The target, a PadR family transcriptional regulator from Blautia: MMGNSDNFRKGVMELLLLKIISEGDCYGYQISQTMKKLSNGVIAAAEGSMYTALNKLEKKGCVSDYRRRVGDRPERIYYHLEDAGREELDRLIADYAEFSEAVKIILNYAGDKKMLQKDIV

The starting binder, a 119-residue nanobody: QWQLVESGGGLVQAGGSLRLSCTASGFLDDIPRVGWYRQTAGNEREWVAFIKSNGIIKYADSVKGRFTISRDNAKNTVYLQMNSLKPEDTAVYYCAAEVIVDYYLRKYWGQGTPVTVSS

Folding the sequences together gives this model.
């Protein structure tokens, strides 16, 4: 059975979306801009990819959406974090921390054939 | 851009049933949300039901329990099964593809299919 790395890879977008929505109901543009601004432009989800992940989260019961019109502008879809979404966010945060620490350990590995025979960290 | 064609409207007695169809020119999987709306003369279009590509379905309170929306992706068609029809259900029924473009909800309408429910 594939372990945490498969779930973590599939959930990276979901992790970030849930975190941003956990700070308050928001619509797609707000989510996209928040992600880009906080990451200093490093993370810029394509609009289609973002909405695909949001639809998946909604099907899981993690978020709900509602349409809202503000003033004379066209309607937007706002997202709200459900209780199941808070639980999933907490789980994904923990999974990411564990995975990223494991990656860090491997990246610091210095290859030495004698050391590979011993219990060395 | 999608082209949508509604069909199945007609004249029916109160208490009767009709099934409306909305056939899309493109793949339904590419349309995140398909909604049914209805309109009487002099009024704005009223939302009736929608079905999303992720399987979520919702109904307006006025039709809940009487209408059932479904989709058949192989035929690129969304259906509205209307049961227990009342004279107040008389309207022109429209389907709409609802798509988020540039972070706003846009609707692409069919031409409409008239439904008349006589008492």
């Amino acid at each position: 059975m594939m372990g945490n790395s498969d779930n973590f890879r599939k959930g990276v977008m979901e992790l970030l979306l849930l975190k941003i929505i956990s700070e308050g109901d928001c619509y797609g543009y707000q989510i996209s801009q928040t992600m880009k601004k906080l990451s200093n432009g490093v993370i810029a989800a394509a609009e289609g990819s973002m909405y695909t992940a949001l639809n998946k989260l909604e099907k899981k019961g993690c978020v709900s959406d509602y349409r809202r019109r503000v003033g004379d502008r066209p309607e937007r879809i706002y997202y709200h974090l459900e209780d199941a979404g808070r639980e999933e966010l907490d789980r994904l945060i923990a999974d990411y921390a564990e995975f990223s620490e494991a990656v860090k350990i491997i990246l610091n590995y210095a290859g030495d054939k004698k050391m590979l025979q011993k219990d060395i960290v | 851009q999608w082209q949508l064609v509604e069909s199945g409207g007609g004249l029916v007695q109160a208490g009767g049933s009709l099934r409306l169809s909305c056939t899309a020119s493109g793949f339904l999987d590419d349309i995140p949300r398909v909604g049914w709306y209805r309109q009487t003369a002099g009024n704005e279009r009223e939302w009736v039901a929608f079905i999303k590509s992720n399987g979520i379905i919702k109904y307006a309170d006025s039709v809940k329990g009487r209408f059932t929306i479904s989709r058949d992706n192989a035929k690129n068609t969304v259906y509205l099964q209307m049961n227990s029809l009342k004279p107040e259900d008389t309207a022109v029924y429209y389907c709409a593809a609802e798509v988020i473009v540039d972070y706003y909800l846009r609707k692409y309408w069919g031409q409409g299919t008239p439904v008349t429910v006589s008492s």

The site on the target combines helical surfaces (Gly28, Tyr29, Ser32 and residues from Glu47 to Lys59), strand residues (Asp65, Arg67, Arg76, Ile77) and loop residues (Tyr27, Pro74, Glu75). Both chains are numbered sequentially, without an antibody numbering scheme. All structures and binding outcomes here are computed, not measured. Each round changes the binder, starting from the best design so far, called the template.

Q: Round 1 makes Val99→Ile in CDR3, where the valine has no lasting contact with the target. True or false: the variant is predicted to outperform the template.

A: False, the two are predicted to tie. Isoleucine does not engage the target either, so its extra carbon probably has nothing to act on. The starting design remains the template.

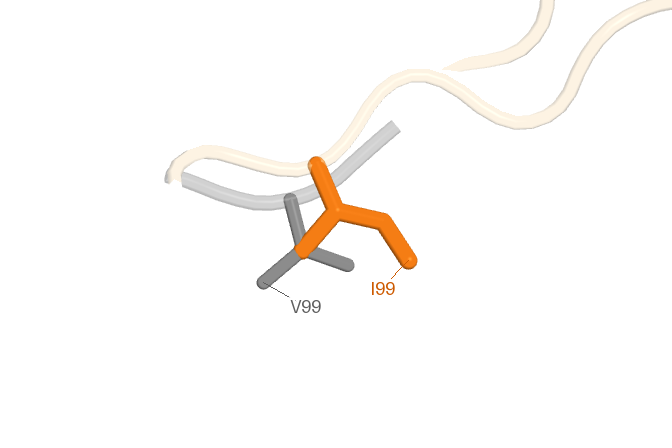
Val99→Ile, with the old side chain gray and the new one orange; target residues, blue in close-ups, are too distant to appear. In every panel, a dashed line is a polar contact in that particular model; the text follows the consensus of the predictions, so the two can differ.

Q: Round 2 makes Tyr103→Asp and Tyr104→Phe in CDR3. Tyr103 lies against target Gly28, Tyr29, Ser32, Glu47, Met50 and Tyr51, while Tyr104 touches target Pro74 and hydrogen-bonds to Arg76. Should this pair be avoided?

A: Not necessarily; it is predicted to be neutral, and the template stays. Asp103 touches target Tyr27 and Tyr29. Phe104, lacking the hydroxyl, loses the hydrogen bond but rests against target Arg73, Pro74 and Arg76. Neither tyrosine appears indispensable in this design.

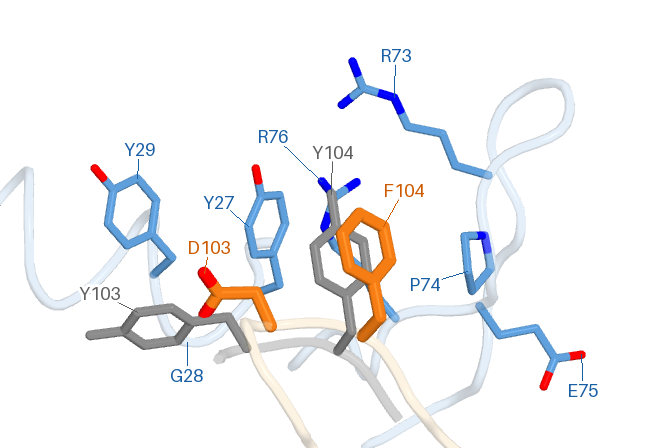
Tyr103→Asp and Tyr104→Phe, with target Tyr27, Tyr29, Arg73, Pro74 and Arg76.

Q: Round 3 makes Tyr103→Asp alone. Besides its broad packing, the tyrosine hydrogen-bonds to target Ser32 and, through its backbone, to Glu47. Is the variant predicted to bind worse than the template?

A: No, modelled binding is about the same, and the change is not kept. Aspartate meets target Tyr27 and Tyr29 and hydrogen-bonds to the Tyr29 backbone. That bond may offset the lost packing, so a large footprint need not mean an irreplaceable residue.

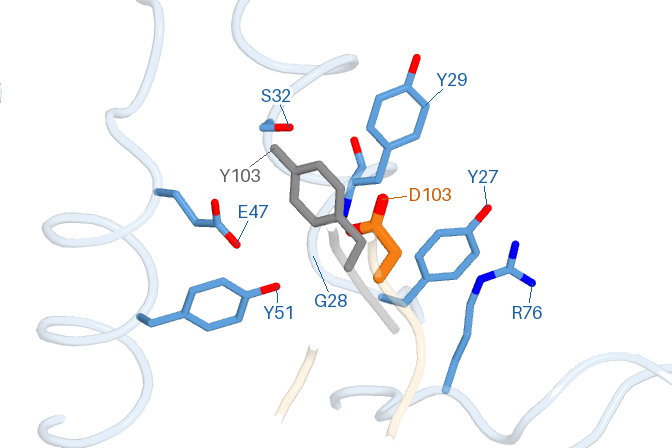
Tyr103→Asp among target Tyr27, Tyr29, Ser32, Glu47 and Tyr51.

Q: Round 4 makes Ile100→Val and Val101→Leu in CDR3. Ile100 rests on target Tyr51 and Ile77, and Val101 grazes target Glu47. True or false: the pair weakens predicted binding.

A: False; predicted binding barely shifts, and the template stands. Both new residues keep the old partners, and the backbone of binder Asp102 gains a hydrogen bond to target Glu47. Valine branches close to the backbone just as isoleucine does, which may preserve the fit on this hydrophobic patch.

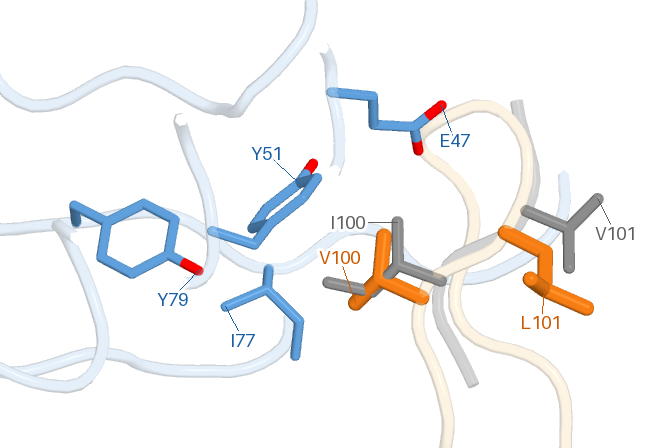
Ile100→Val and Val101→Leu beside target Glu47, Tyr51, Ile77 and Tyr79.

Q: Round 5 makes Tyr104→Glu, replacing the ring that sits against target Pro74 and Arg76 and hydrogen-bonds to the latter. Does the variant show enhanced predicted affinity over the template?

A: Yes, predicted affinity is enhanced, and Glu104 enters the template. It keeps the contact with target Pro74 and forms a salt bridge with Arg76, while binder Tyr103 now reaches target Tyr27. An acid complements arginine, but the gain may instead come from removing a bulky ring and letting the loop settle.

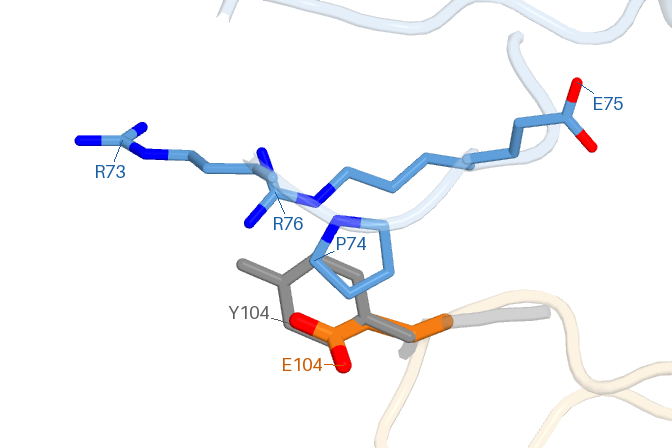
Tyr104→Glu next to target Arg73, Pro74, Glu75 and Arg76.

Q: Round 6 makes Arg33→His in CDR1 and Ile56→Gln in CDR2. Arg33 forms a salt bridge with target Asp65, close to the like-charged Arg67, and Ile56 leans on target Glu58. What is the expected affinity change?

A: A decrease is expected, so neither is kept. His33 only brushes target Arg67 and Ile77, and Gln56 hardly reaches target Glu58. Binder Tyr37 also loses its hydrogen bond to target Arg67. The lost bridge and packing plausibly outweigh any relief from repulsion, though the two changes cannot be separated.

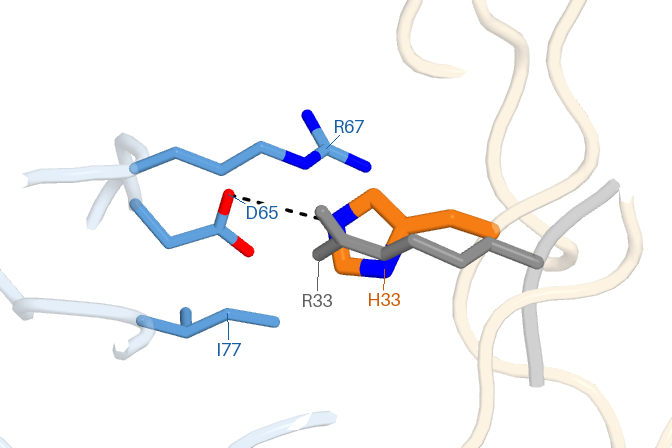
Arg33→His with target Asp65, Arg67 and Ile77.

Q: Round 7 makes Tyr103→Leu and Leu105→Phe in CDR3. Tyr103 covers the target patch around Tyr29 and Met50. Leu105 touches target Glu75 and Ile77 and shares a backbone hydrogen bond with Glu75. True or false: the variant is predicted to outperform the template.

A: False, it is predicted to underperform and is set aside. It cannot be placed reliably on the target, so its contacts are unknown. Since position 103 has tolerated aspartate, crowding by the ring at 105 is one possibility, but either change could be responsible.

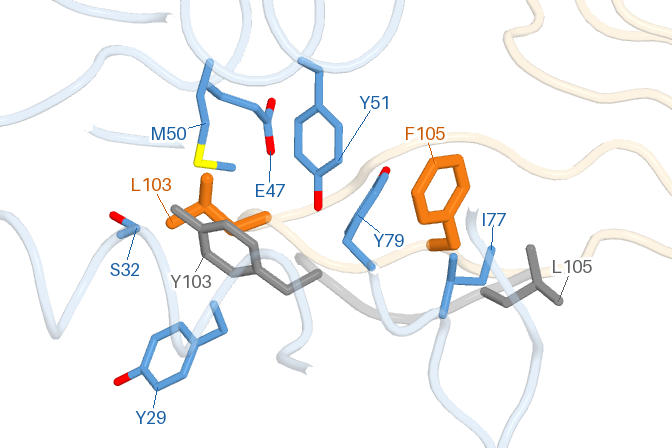
Tyr103→Leu and Leu105→Phe, with target Tyr29, Ser32, Met50, Tyr51 and Ile77.

Q: Round 8 makes Glu104→Val, where the glutamate touches target Pro74 and pairs with Arg76. Should this change be avoided?

A: Not necessarily; its computed effect is neutral, and Glu104 stays. Valine keeps the contact with target Pro74 without the salt bridge, while binder Trp47 and Leu105 come to rest on target Arg67. The bridge therefore looks dispensable. What glutamate and valine share, a smaller size than tyrosine, may matter more.

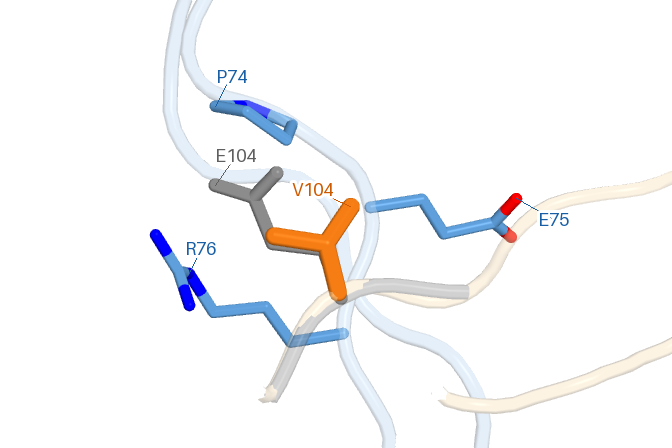
Glu104→Val beside target Pro74, Glu75 and Arg76.

Q: Round 9 makes Lys58→Ile in CDR2 and Arg106→Tyr in CDR3. Binder Lys58 just skims target Asp65, and Arg106 has no regular partner on the target. Is the variant predicted to bind worse than the template?

A: No, it is predicted to bind about the same, and the template is unchanged. Neither new side chain holds a contact with the target, which probably explains why removing two positive charges matters so little.

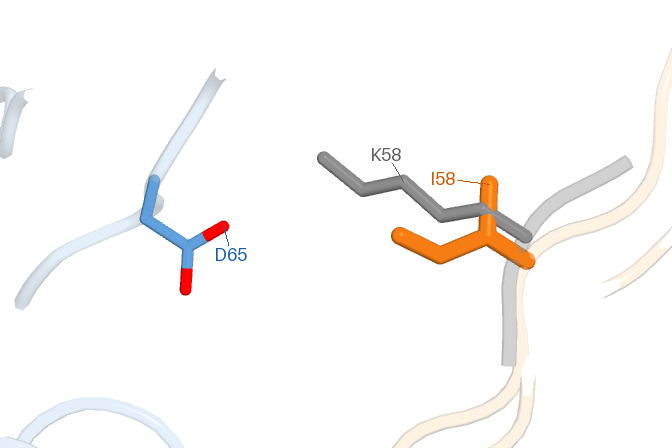
Lys58→Ile near target Asp65.

Q: Round 10 makes Lys52→Ser in CDR2 and Lys107→Pro in CDR3. Lys52 forms salt bridges with target Glu58 and Asp65, and Lys107 forms one with target Glu75, near Arg67. True or false: the pair weakens predicted binding.

A: True, predicted binding becomes far weaker, and the pair is dropped. No dependable bound structure emerges. Neither replacement can form a salt bridge, and proline also constrains the backbone, so lost charge pairing, a distorted loop or both could be at work.

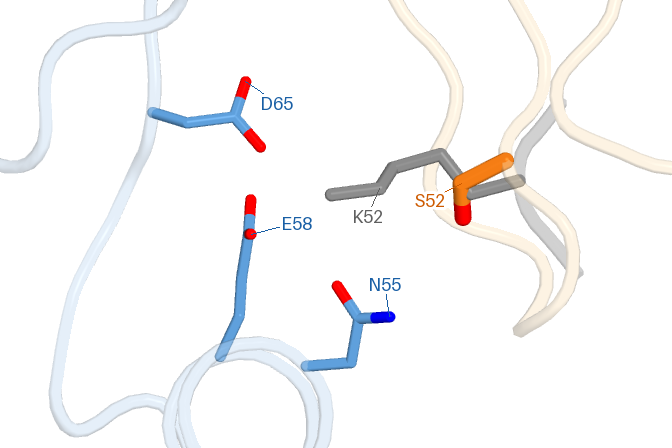
Lys52→Ser with target Asn55, Glu58 and Asp65.

Q: Round 11 makes Arg33→Lys and Ile100→Leu. The arginine pairs with target Asp65, and the isoleucine sits on target Tyr51 and Ile77. Does the variant show enhanced predicted affinity?

A: No, predicted affinity is diminished, and the template holds. Leu100 keeps the same neighbors, but Lys33 no longer engages the target, and binder Lys107 loses its bridge to target Glu75. Keeping a charge evidently does not guarantee keeping its contacts. The lost bridges or leucine's different branching may explain the decline.

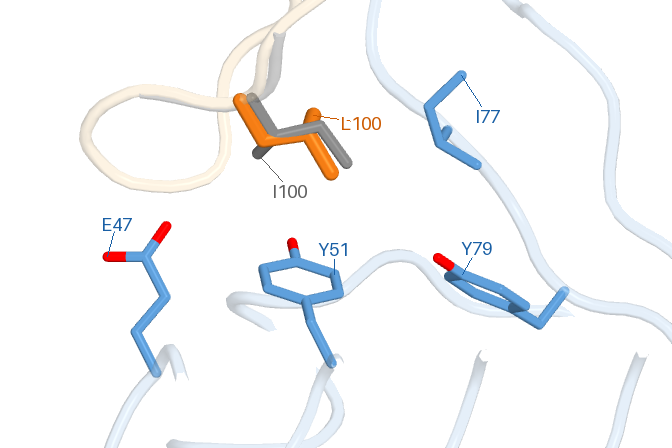
Ile100→Leu beside target Glu47, Tyr51, Ile77 and Tyr79.

Q: Round 12 makes Glu98→Arg and Asp102→Thr in CDR3. Glu98 forms a salt bridge with target Arg67, while Asp102 lies near another acid, target Glu47. What is the expected affinity change?

A: A large decrease is expected, and both are discarded. The modelled complex is too uncertain to supply contacts. Turning an attraction to target Arg67 into a repulsion is a plausible cause, although threonine's share is unknown.

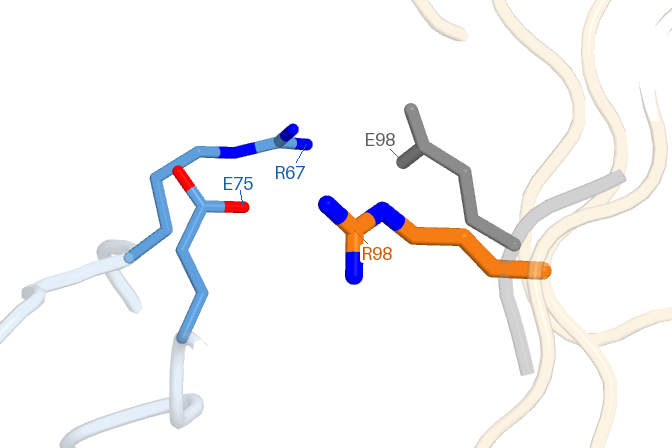
Glu98→Arg, with the variant laid onto the earlier design's pose, near target Arg67 and Glu75.

Q: Round 13 makes Lys52→Arg, at the lysine that bridges target Glu58 and Asp65. True or false: the variant is predicted to outperform the template.

A: False, it is predicted to fall short, so lysine stays. Arginine keeps both bridges. Binder Arg33 and Phe50 gain contacts with target Ile77 and Arg67, respectively, while binder Tyr103 loses target Tyr27. These contacts do not clearly explain the loss; the bulkier charged group may fit less comfortably between the acids.

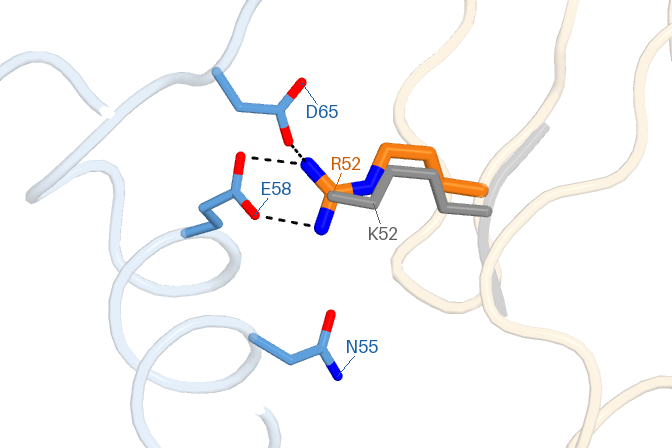
Lys52→Arg among target Asn55, Glu58 and Asp65.

Q: Round 14 makes Leu105→Lys. The leucine lies against target Glu75 and Ile77, with its backbone hydrogen-bonded to that of Glu75. Should this change be avoided?

A: Yes, predicted binding drops, and leucine is retained. Where the variant sits on the target is unclear. A charged side chain probably suits the hydrophobic surface of target Ile77 poorly, and nearby Arg67 may repel it.

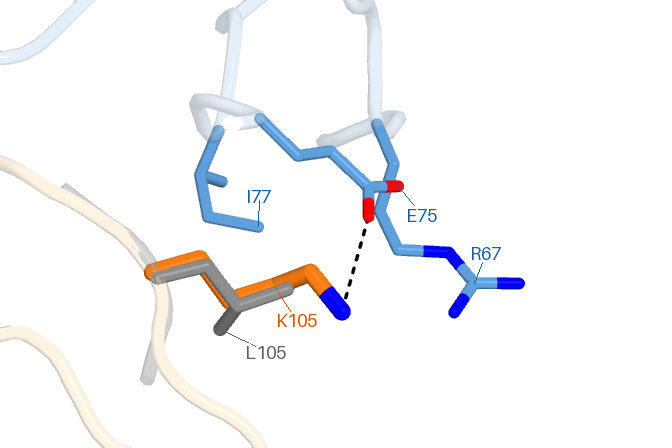
Leu105→Lys with target Arg67, Glu75 and Ile77.

Q: Round 15 makes Pro32→Tyr in CDR1, where the proline makes no consistent contact with the target. Is the variant predicted to bind worse than the template?

A: No, it is predicted to bind better and becomes the template. Tyr32 lies against target Asp65 and Ile77 and hydrogen-bonds to Asp65, while binder Ser53 gains a hydrogen bond to target Asn55. Binder Arg33 and Lys107 lose their salt bridges, and binder Tyr37 its hydrogen bond. A ring that brings both packing and a hydroxyl to an unused position seems to outweigh those losses.

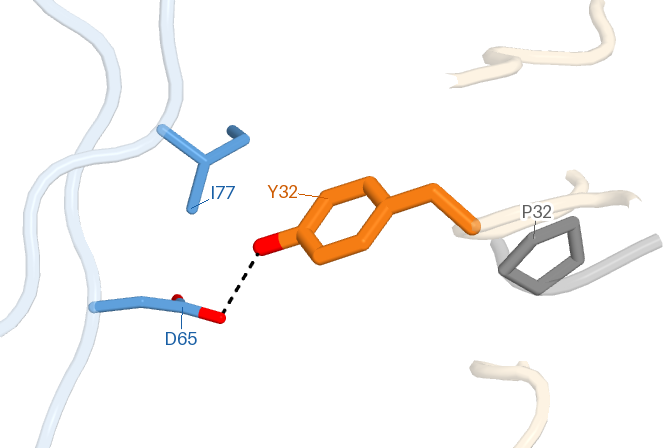
Pro32→Tyr beside target Asp65 and Ile77.

Q: Round 16 makes Asp30→Asn in CDR1 and Arg106→Tyr in CDR3. Asp30 has no settled target contact, and Arg106 now grazes target Pro74. True or false: the pair weakens predicted binding.

A: False, predicted binding strengthens, and both join the template. Asn30 rests on target Tyr51 and Tyr106 on target Pro74, while binder Tyr103 picks up a hydrogen bond to target Ser32. A neutral amide is easier to bury than an acid, and aromatic rings pair well with proline. Either could help, and neither is tested alone, though Tyr106 was part of the neutral pair in round 9.

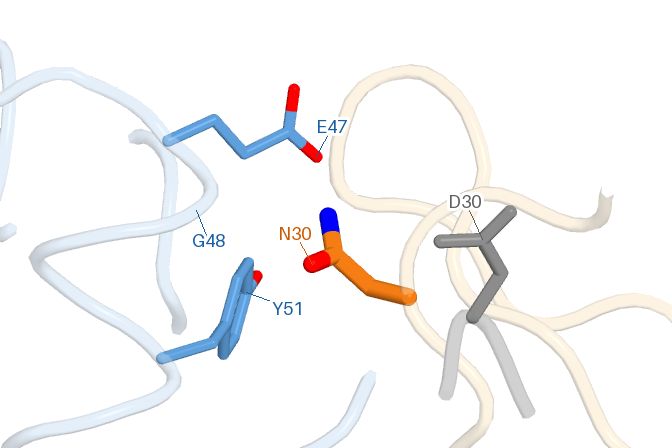
Asp30→Asn near target Glu47, Gly48 and Tyr51.

Q: Round 17 makes Asp102→Ser and Tyr103→Ile. Asp102 sits near target Glu47, and Tyr103 spreads across the target patch that includes Tyr27, Tyr29, Met50 and Tyr51, bonding to Ser32. Does the variant show enhanced predicted affinity?

A: No, predicted affinity is greatly diminished, and the template stays. The variant has no trustworthy placement to explain why. Losing the ring is an incomplete answer, given the earlier tie with aspartate. Isoleucine's branching or the loss of Asp102 may disturb the loop's shape.

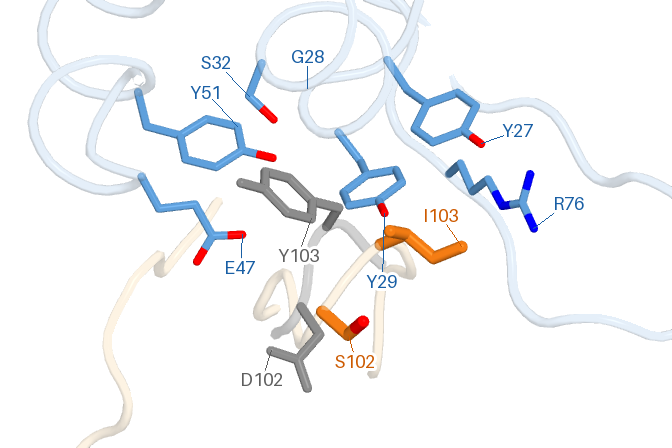
Asp102→Ser and Tyr103→Ile, with target Tyr27, Tyr29, Ser32, Glu47 and Tyr51.

Q: Round 18 makes Ser53→Tyr in CDR2 and Ile100→Gly in CDR3. Ser53 hydrogen-bonds to target Asn55, and Ile100 touches target Tyr51. What is the expected affinity change?

A: A large decrease is expected, and neither is carried forward. The bound arrangement is unresolved. Glycine removes a hydrophobic side chain and loosens the loop, while tyrosine may be too large for serine's place; either could account for the fall.

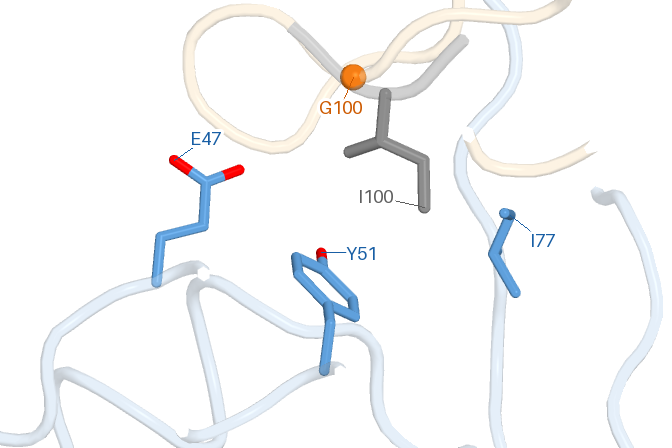
Ile100→Gly beside target Glu47, Tyr51 and Ile77.

The best design overall comes from round 16 and carries Asp30→Asn, Pro32→Tyr, Tyr104→Glu and Arg106→Tyr. It is predicted to bind far better than the start, with moderate confidence in the modelled interface.

Its sequence: QWQLVESGGGLVQAGGSLRLSCTASGFLDNIYRVGWYRQTAGNEREWVAFIKSNGIIKYADSVKGRFTISRDNAKNTVYLQMNSLKPEDTAVYYCAAEVIVDYELYKYWGQGTPVTVSS

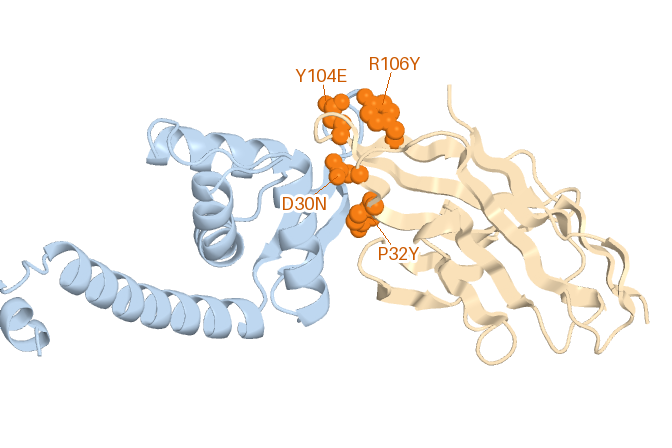
The final complex, with the target pale blue, the binder pale orange and the side chains that differ from the start as orange spheres.

Against this target, the predictions favor matched charges alongside well-fitted hydrophobic contacts. Binder Lys52 pairs with target Glu58 and Asp65, where even arginine does worse, and binder Glu98 pairs with target Arg67. Isoleucine or valine at binder position 100 suits target Tyr51, and leucine at 105 suits target Glu75 and Ile77. Binder Ser53 and Asn54 supply small polar groups for target Asn55.

The predictions also favor tyrosine at binder position 32, against target Asp65 and Ile77, and glutamate or valine over tyrosine at 104. Binder Asn30 and Tyr106 are favored as a pair. Binder Tyr103 has the broadest footprint, though aspartate matches it in the starting design.

They argue against lysine at binder position 105. Less certainly, because these changes come in pairs, they disfavor replacing binder Arg33, reversing the charge at 98, removing the lysines at 52 and 107, putting leucine or isoleucine at 103, and combining a bulky residue at 53 with glycine at 100.